# Shaping a nanobody against a DUF559 domain-containing protein

The target is a DUF559 domain-containing protein from Eubacteriales, or possibly one domain of it. The site combines a short strand with neighbouring loops and helices, mixing hydrophobic and charged side chains.

Target sequence: MTQDKIRQMLEELEIPFRYHHFSQKEMEDIPLPIAVWIIPGTENFHADGQTYHRIRKLEIELYTDDKDWELEEKLENILTKHGIAWEQTASEWLQSEKMWESLYEMEV

Starting nanobody: QVQLQESGGGLVQAGGSLRLSCAASGSIFNPDGMGWYRQAPGKQREFVAISLDESSYSAGSVKGRFTISRDNAKNTVYLQMNSLEPEDTAVYYCNVFYDDDSYWGQGTQVTVSA

Co-folded model of the target and the binder:
Amino acid sequence: MTQDKIRQMLEELEIPFRYHHFSQKEMEDIPLPIAVWIIPGTENFHADGQTYHRIRKLEIELYTDDKDWELEEKLENILTKHGIAWEQTASEWLQSEKMWESLYEMEV
Amino acid sequence: QVQLQESGGGLVQAGGSLRLSCAASGSIFNPDGMGWYRQAPGKQREFVAISLDESSYSAGSVKGRFTISRDNAKNTVYLQMNSLEPEDTAVYYCNVFYDDDSYWGQGTQVTVSA
């Protein structure tokens, strides 16, 4: 799956999203919910010294004020519609951040 | 160092339209994000819409009526406001994220009469 395809898919969620992280100023001013997508650092793209352009592993993080069953279902339905076998690896309250985090891992 | 110039506010009847503009100038190259907030008298400032590199988003109260767009060549963000309601009456502020910092415009008044 390409980066452009991943972005198009995430646009269906209709919430702000960024690659890897939001800046501190963005976190202060942009209301939840937000999403982050990450290509895991363990993705082995440099076996021969060349960067591999096709993404095979993807992580998506949702951040909400509280557990948001509707938003989680929306993301899951979007992923399923695109033929992606996803796994939710965590859905938990982050006490230090005062927000809910839902983590997804998938092969794309 | 970064200056924001807002325009396009005014008085309009309910059901009408306005288009807000905010041009960022000065020492700025490819802002990380550009957006709009609003503050009605006696209320807290609330999020309206934002355009990021990869996405845009509008608050639920304005979704479907307001459309954000961006011209990166001009460092300018636009807010097309359609089907305006009296509840949309507020001062609208441009907000720009650049180089791990945040900048705010002076605001432009939008007044929607019944």

Every structure here is computed, and each outcome comes from comparing predicted interfaces, not from measurement. Numbering runs sequentially along each chain, without an antibody scheme. Each variant makes its replacements in the running best binder.

## CDR2 and CDR3

What do Glu54→Gly and Tyr57→Phe do in CDR2? Glu54 touches target Arg7, Phe17 and Arg18 and hydrogen-bonds to Trp37 and the Tyr19 backbone, while Tyr57 lies against target Glu14, Ile15 and Pro16.

Result: The variant outperforms the start in silico and becomes the running best. Phe57 keeps the same partners, Gly54 has no lasting contact, and binder Ser55 moves its hydrogen bond from the target's Phe17 backbone to Glu11. Loop flexibility or a less polar ring may help.

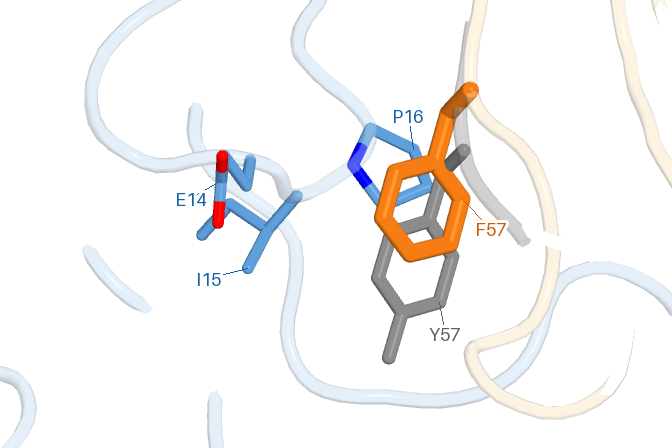
Tyr57→Phe, with the old side chain gray, the new one orange, and target Glu14, Ile15 and Pro16 blue. These views use one predicted model apiece and draw its polar contacts as dashes; some don't hold up in repeat predictions, and the text doesn't count them.

What follows from Asp101→Glu, where CDR3 grazes target Lys25?

Result: It scores far below the running best, and the binder cannot be placed reliably. So faint a contact does not explain so large a loss.

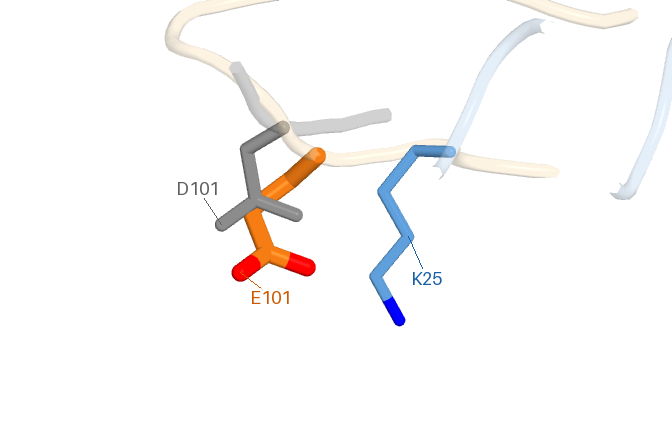
Asp101→Glu beside target Lys25.

How do Asp53→Glu and Ser102→Arg fare? Asp53 in CDR2 forms a salt bridge with target Arg18, and Ser102 in CDR3 rests against target Lys25.

Result: The pair is far inferior by the score, with no dependable binding orientation. A longer acid may misalign the bridge, or arginine may repel Lys25.

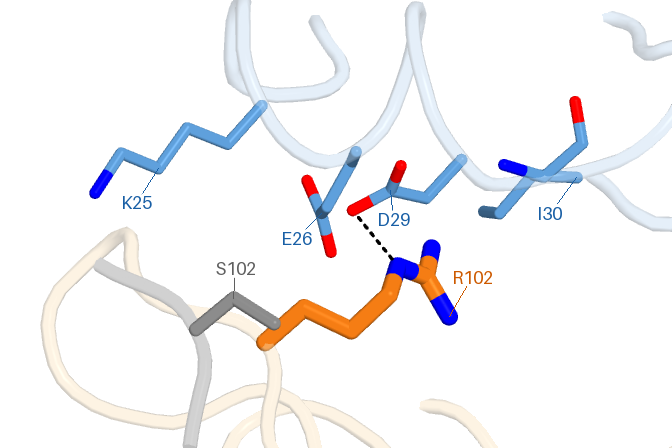
Ser102→Arg with target Lys25, Glu26, Asp29 and Ile30.

## Around target Arg18 and Ile30

What about Gly33→Val in CDR1 with Phe97→Tyr in CDR3? Gly33 brushes target Arg18, while Phe97 sits against target Lys25, Glu26, Asp29 and Ile30.

Result: By the model, this variant is much less likely to bind, and its placement is uncertain. Either larger side chain could crowd the interface.

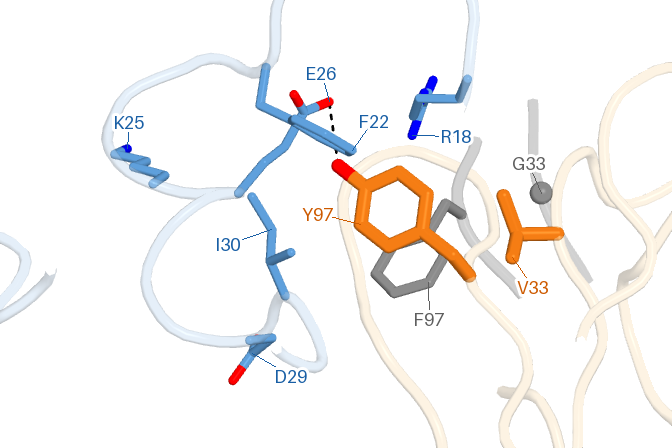
Phe97→Tyr and Gly33→Val with target Arg18, Phe22, Lys25, Glu26, Asp29 and Ile30.

And Asp32→Ser with Phe97→Leu? In CDR1, the Asp32 backbone hydrogen-bonds to target Arg18; Phe97 covers the target helix bearing Asp29.

Result: The combination underperforms heavily in silico, and no convincing complex emerges. Losing a flat ring, or a negative charge near Arg18, may be responsible.

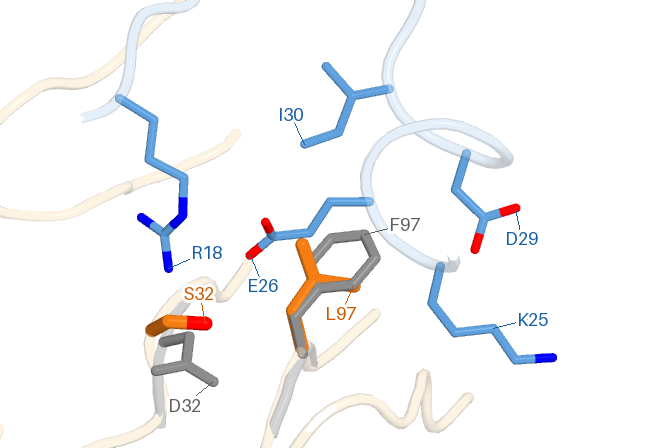
Phe97→Leu and Asp32→Ser, designs superposed, with target Arg18, Lys25, Glu26, Asp29 and Ile30.

What happens with Ile50→Ala and Asp53→Asn in CDR2? Ile50 meets target Ile30, and Asp53 pairs with target Arg18.

Result: This variant scores below the running best. Ala50 loses steady contact and Asn53 only skims target Arg7. The binder shifts, its Tyr37 and Arg45 replacing Phe47 against target Pro31. Removing both a hydrophobic contact and a salt bridge probably loosens its anchoring.

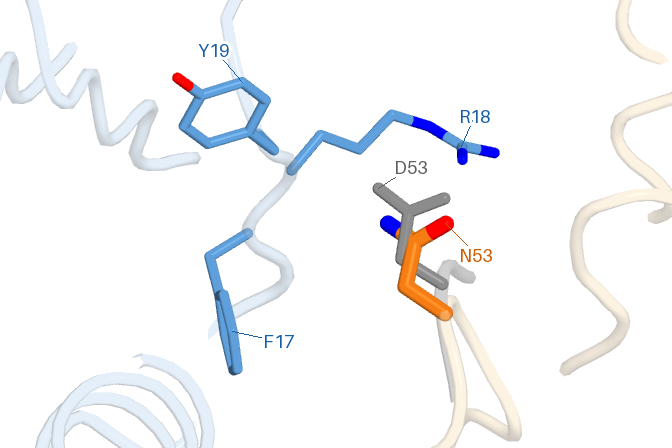
Asp53→Asn with target Phe17, Arg18 and Tyr19.

How do Ser56→Gln and Phe97→His compare? Ser56 in CDR2 has no regular target partner, whereas Phe97 contacts target Lys25, Glu26, Asp29 and Ile30.

Result: The pair is superior by the score, and both replacements carry forward. Gln56 stays unengaged. His97 loses Ile30 but keeps the other partners and hydrogen-bonds to Asp29. A compact polar ring plausibly suits this charged helix, though Gln56 may also contribute.

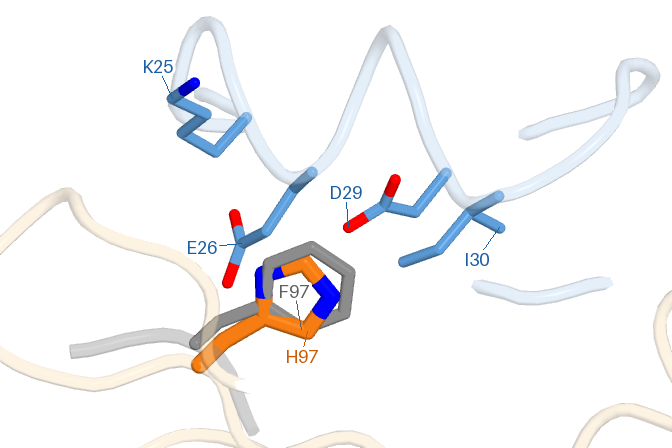
Phe97→His with target Lys25, Glu26, Asp29 and Ile30.

## The flanks at target Phe17 and Lys25

What comes of Ser55→Glu and Ser102→Asn? Ser55 in CDR2 hydrogen-bonds to target Glu11 and touches Phe17; Ser102 hydrogen-bonds to target Asp29 and touches Lys25.

Result: Together they are predicted to destabilize the complex greatly. Glu55 forms a salt bridge with target Arg7, and Asn102 engages target Asp29 and Pro31. However, the binder moves, separating its Tyr37 from Asp29 and its Phe47 from Pro31. The new bonds apparently cannot compensate.

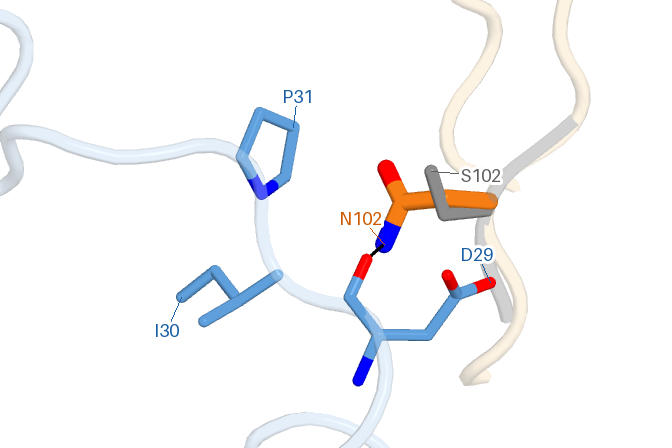
Ser102→Asn, designs superposed, with target Asp29, Ile30 and Pro31.

What if Phe57→Tyr accompanies His97→Leu? Phe57 lies over target Ile15, Pro16 and Phe17, while His97 touches target Lys25 and Glu26 and hydrogen-bonds to Asp29.

Result: The variant falls far below the running best by the score and has no trustworthy placement. Leucine cannot supply histidine's hydrogen bond, a possible cause alongside the added hydroxyl at 57.

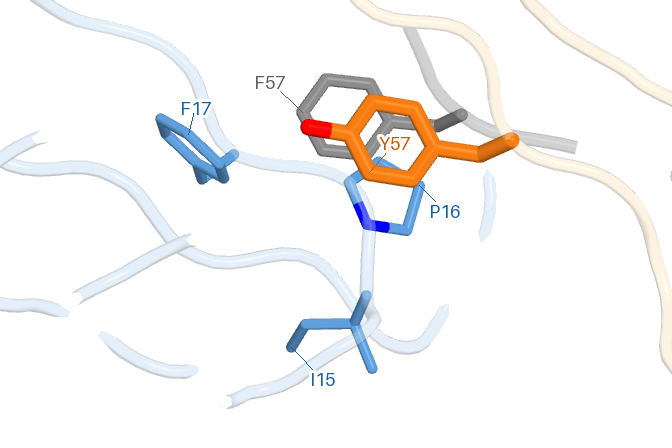
Phe57→Tyr with target Ile15, Pro16 and Phe17.

Where do Ile50→Tyr and Phe57→Leu lead? Ile50 contacts target Ile30, and Phe57 spans target Ile15 to Phe17.

Result: They underperform in silico. Tyr50 merely grazes target Arg18, and Leu57 retains only Phe17. The binder shifts, its Tyr37 leaving target Asp29 for Pro31. Both new side chains seem to fit their hydrophobic patches less well.

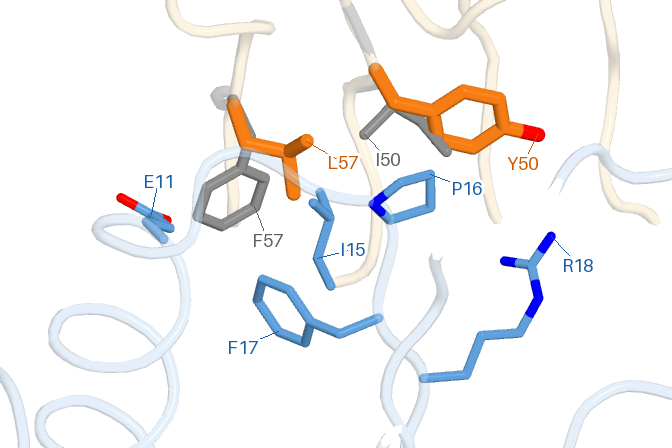
Phe57→Leu and Ile50→Tyr, designs superposed, with target Glu11 and Ile15 through Arg18.

What do Leu52→Arg and Asp101→Thr bring? Leu52 in CDR2 nestles against target Arg18 and Phe22, and Asp101 just reaches target Lys25.

Result: Binding is much less likely, by the model, which finds no reliable arrangement. Repulsion between Arg52 and target Arg18 is plausible, but position 101 has already proved sensitive alone.

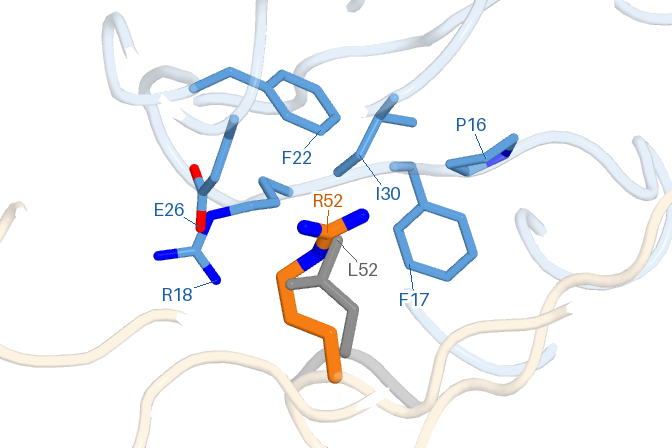
Leu52→Arg, designs superposed, with target residues including Arg18, Phe22 and Glu26.

How does Ser102→Thr fare, where serine touches target Lys25 and hydrogen-bonds to Asp29?

Result: It is inferior by the score. Thr102 loses the hydrogen bond and only brushes both residues, perhaps because its extra methyl group misorients the hydroxyl.

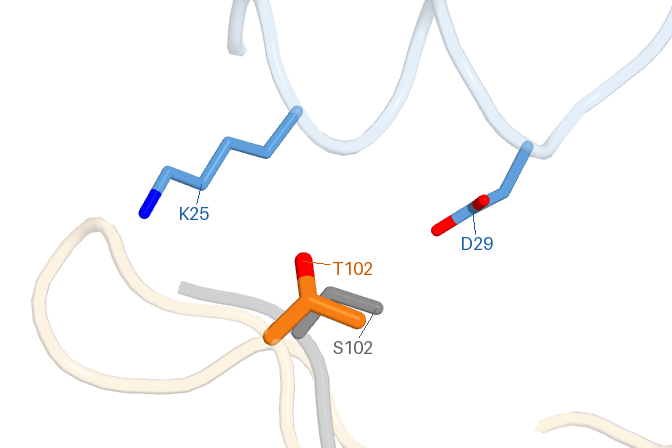
Ser102→Thr with target Lys25 and Asp29.

What does Phe57→Tyr do alone, at the contact with target Ile15, Pro16 and Phe17?

Result: The variant scores below the running best. Tyr57 trades Phe17 for target Glu14, and binder Ser55 no longer rests against target Glu11. The hydroxyl may draw the ring toward more polar surroundings. The larger drop when His97→Leu accompanies it suggests that leucine adds its own penalty.

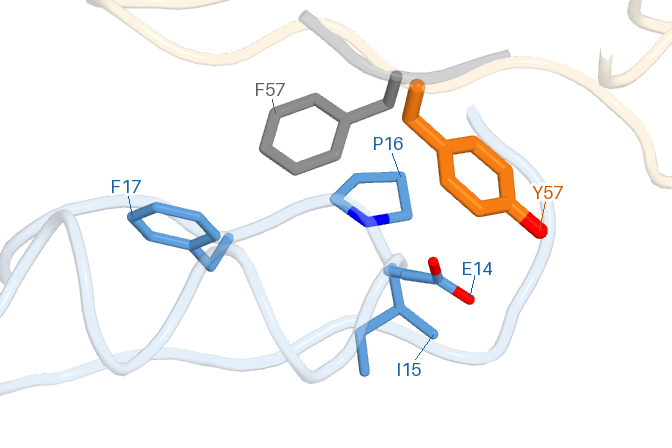
Phe57→Tyr with target Glu14, Ile15, Pro16 and Phe17.

What about Asp32→Gln with Ser102→Asp? Asp32 now lightly contacts target Arg18 and Glu26, while Ser102 meets target Lys25 and Asp29.

Result: A large destabilization is predicted. Gln32 keeps the faint contacts and Asp102 forms a salt bridge with Lys25, but the binder shifts and its Asp53 loses the bridge to Arg18. Repulsion between Asp102 and target Asp29 may encourage the move.

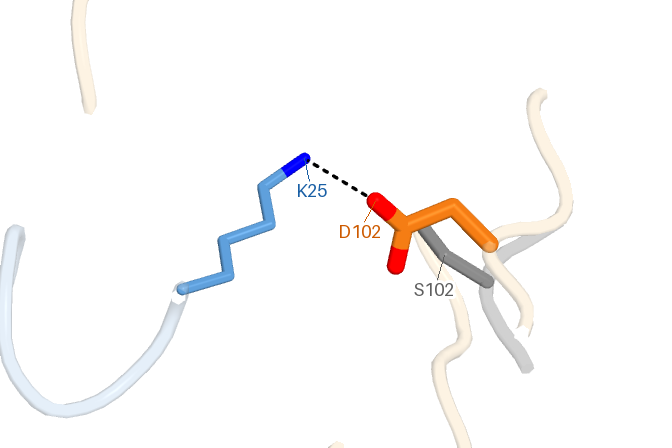
Ser102→Asp, designs superposed, beside target Lys25.

## CDR2 and its surroundings

What follows from Ser58→Tyr, at a CDR2 position without steady target contact?

Result: This replacement is predicted to stabilize the complex and joins the running best. Tyr58 also lacks a target partner, yet binder Asp32 gains a salt bridge with target Arg18, and binder His97 reaches target Ile30. The effect seems indirect, and the contacts do not reveal its mechanism.

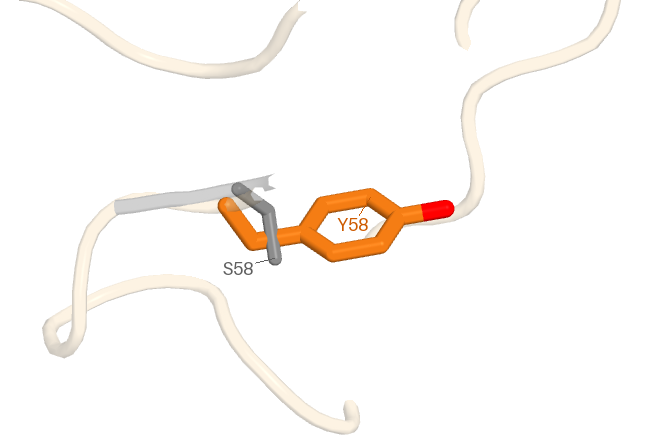
Ser58→Tyr, with no target residue near enough to draw.

How do Phe57→Leu and Asp100→Thr perform? Phe57 covers target Ile15 to Phe17, and Asp100 in CDR3 skims target Ser23 and Lys25.

Result: They underperform sharply in silico, leaving the binding orientation unresolved. Leucine may cover the patch too thinly, though the lost CDR3 charge could also matter.

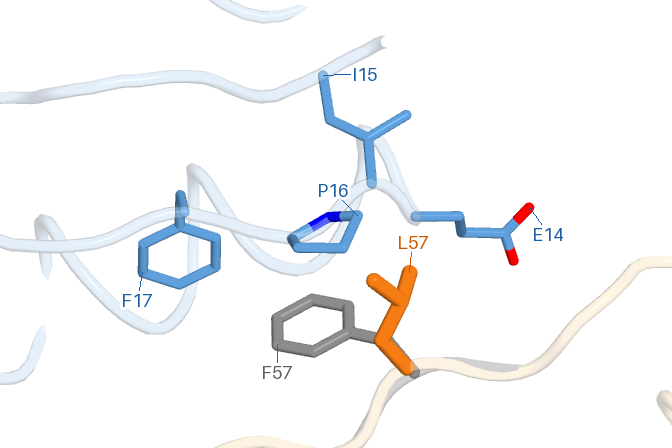
Phe57→Leu, designs superposed, with target Glu14 through Phe17.

What does Leu52→Tyr do where leucine lies against target Arg18 and Phe22?

Result: The variant scores far below the running best. Tyr52 hydrogen-bonds to target Arg18 and Glu26 but loses Phe22, while binder His97 loses target Lys25 and Ile30. The bulky ring probably disrupts neighbouring packing.

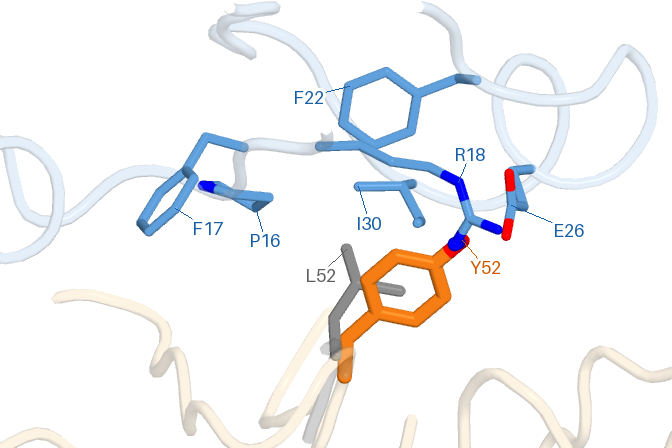
Leu52→Tyr with target residues including Arg18, Phe22, Glu26 and Ile30.

## The whole interface

The overall best carries Glu54→Gly, Ser56→Gln, Tyr57→Phe, Ser58→Tyr and Phe97→His. It scores far above the start, with a confidently predicted interface.

Final sequence: QVQLQESGGGLVQAGGSLRLSCAASGSIFNPDGMGWYRQAPGKQREFVAISLDGSQFYAGSVKGRFTISRDNAKNTVYLQMNSLEPEDTAVYYCNVHYDDDSYWGQGTQVTVSA

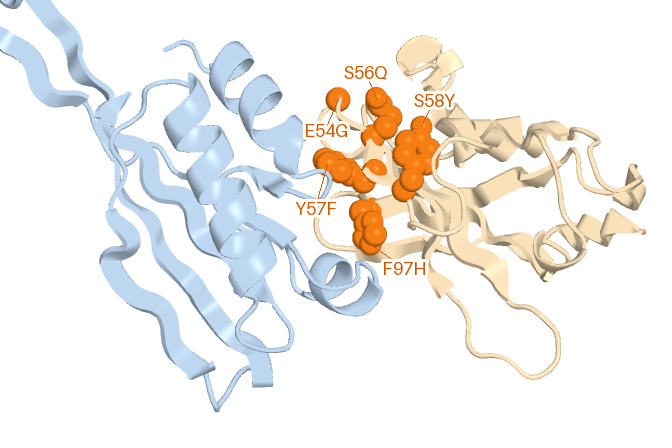
The final complex, with the target pale blue, the binder pale orange and the changed side chains as orange spheres.

At the centre, the predictions favor aliphatic binder residues, Ile50 against target Ile30 and Leu52 against target Arg18 and Phe22, with the binder's acidic Asp32 and Asp53 pairing with Arg18. On one flank they favor a nonpolar ring, Phe57, over target Ile15 to Phe17, and a small Ser55 hydrogen-bonding to target Arg7 and Glu11. On the other, compact polar His97 and Ser102 hydrogen-bond to target Asp29. The framework contributes too: Tyr37 and Trp104 meet target Asp29, Phe47 meets target Pro31, and Lys63 pairs with target Glu14.

The predictions disfavor tyrosine at binder positions 52 and 57, glutamate at 101 and threonine at 102, each tested alone; evidence against other replacements comes only from pairs. They also favor preserving the overall fit over gaining a salt bridge or hydrogen bond that displaces existing contacts.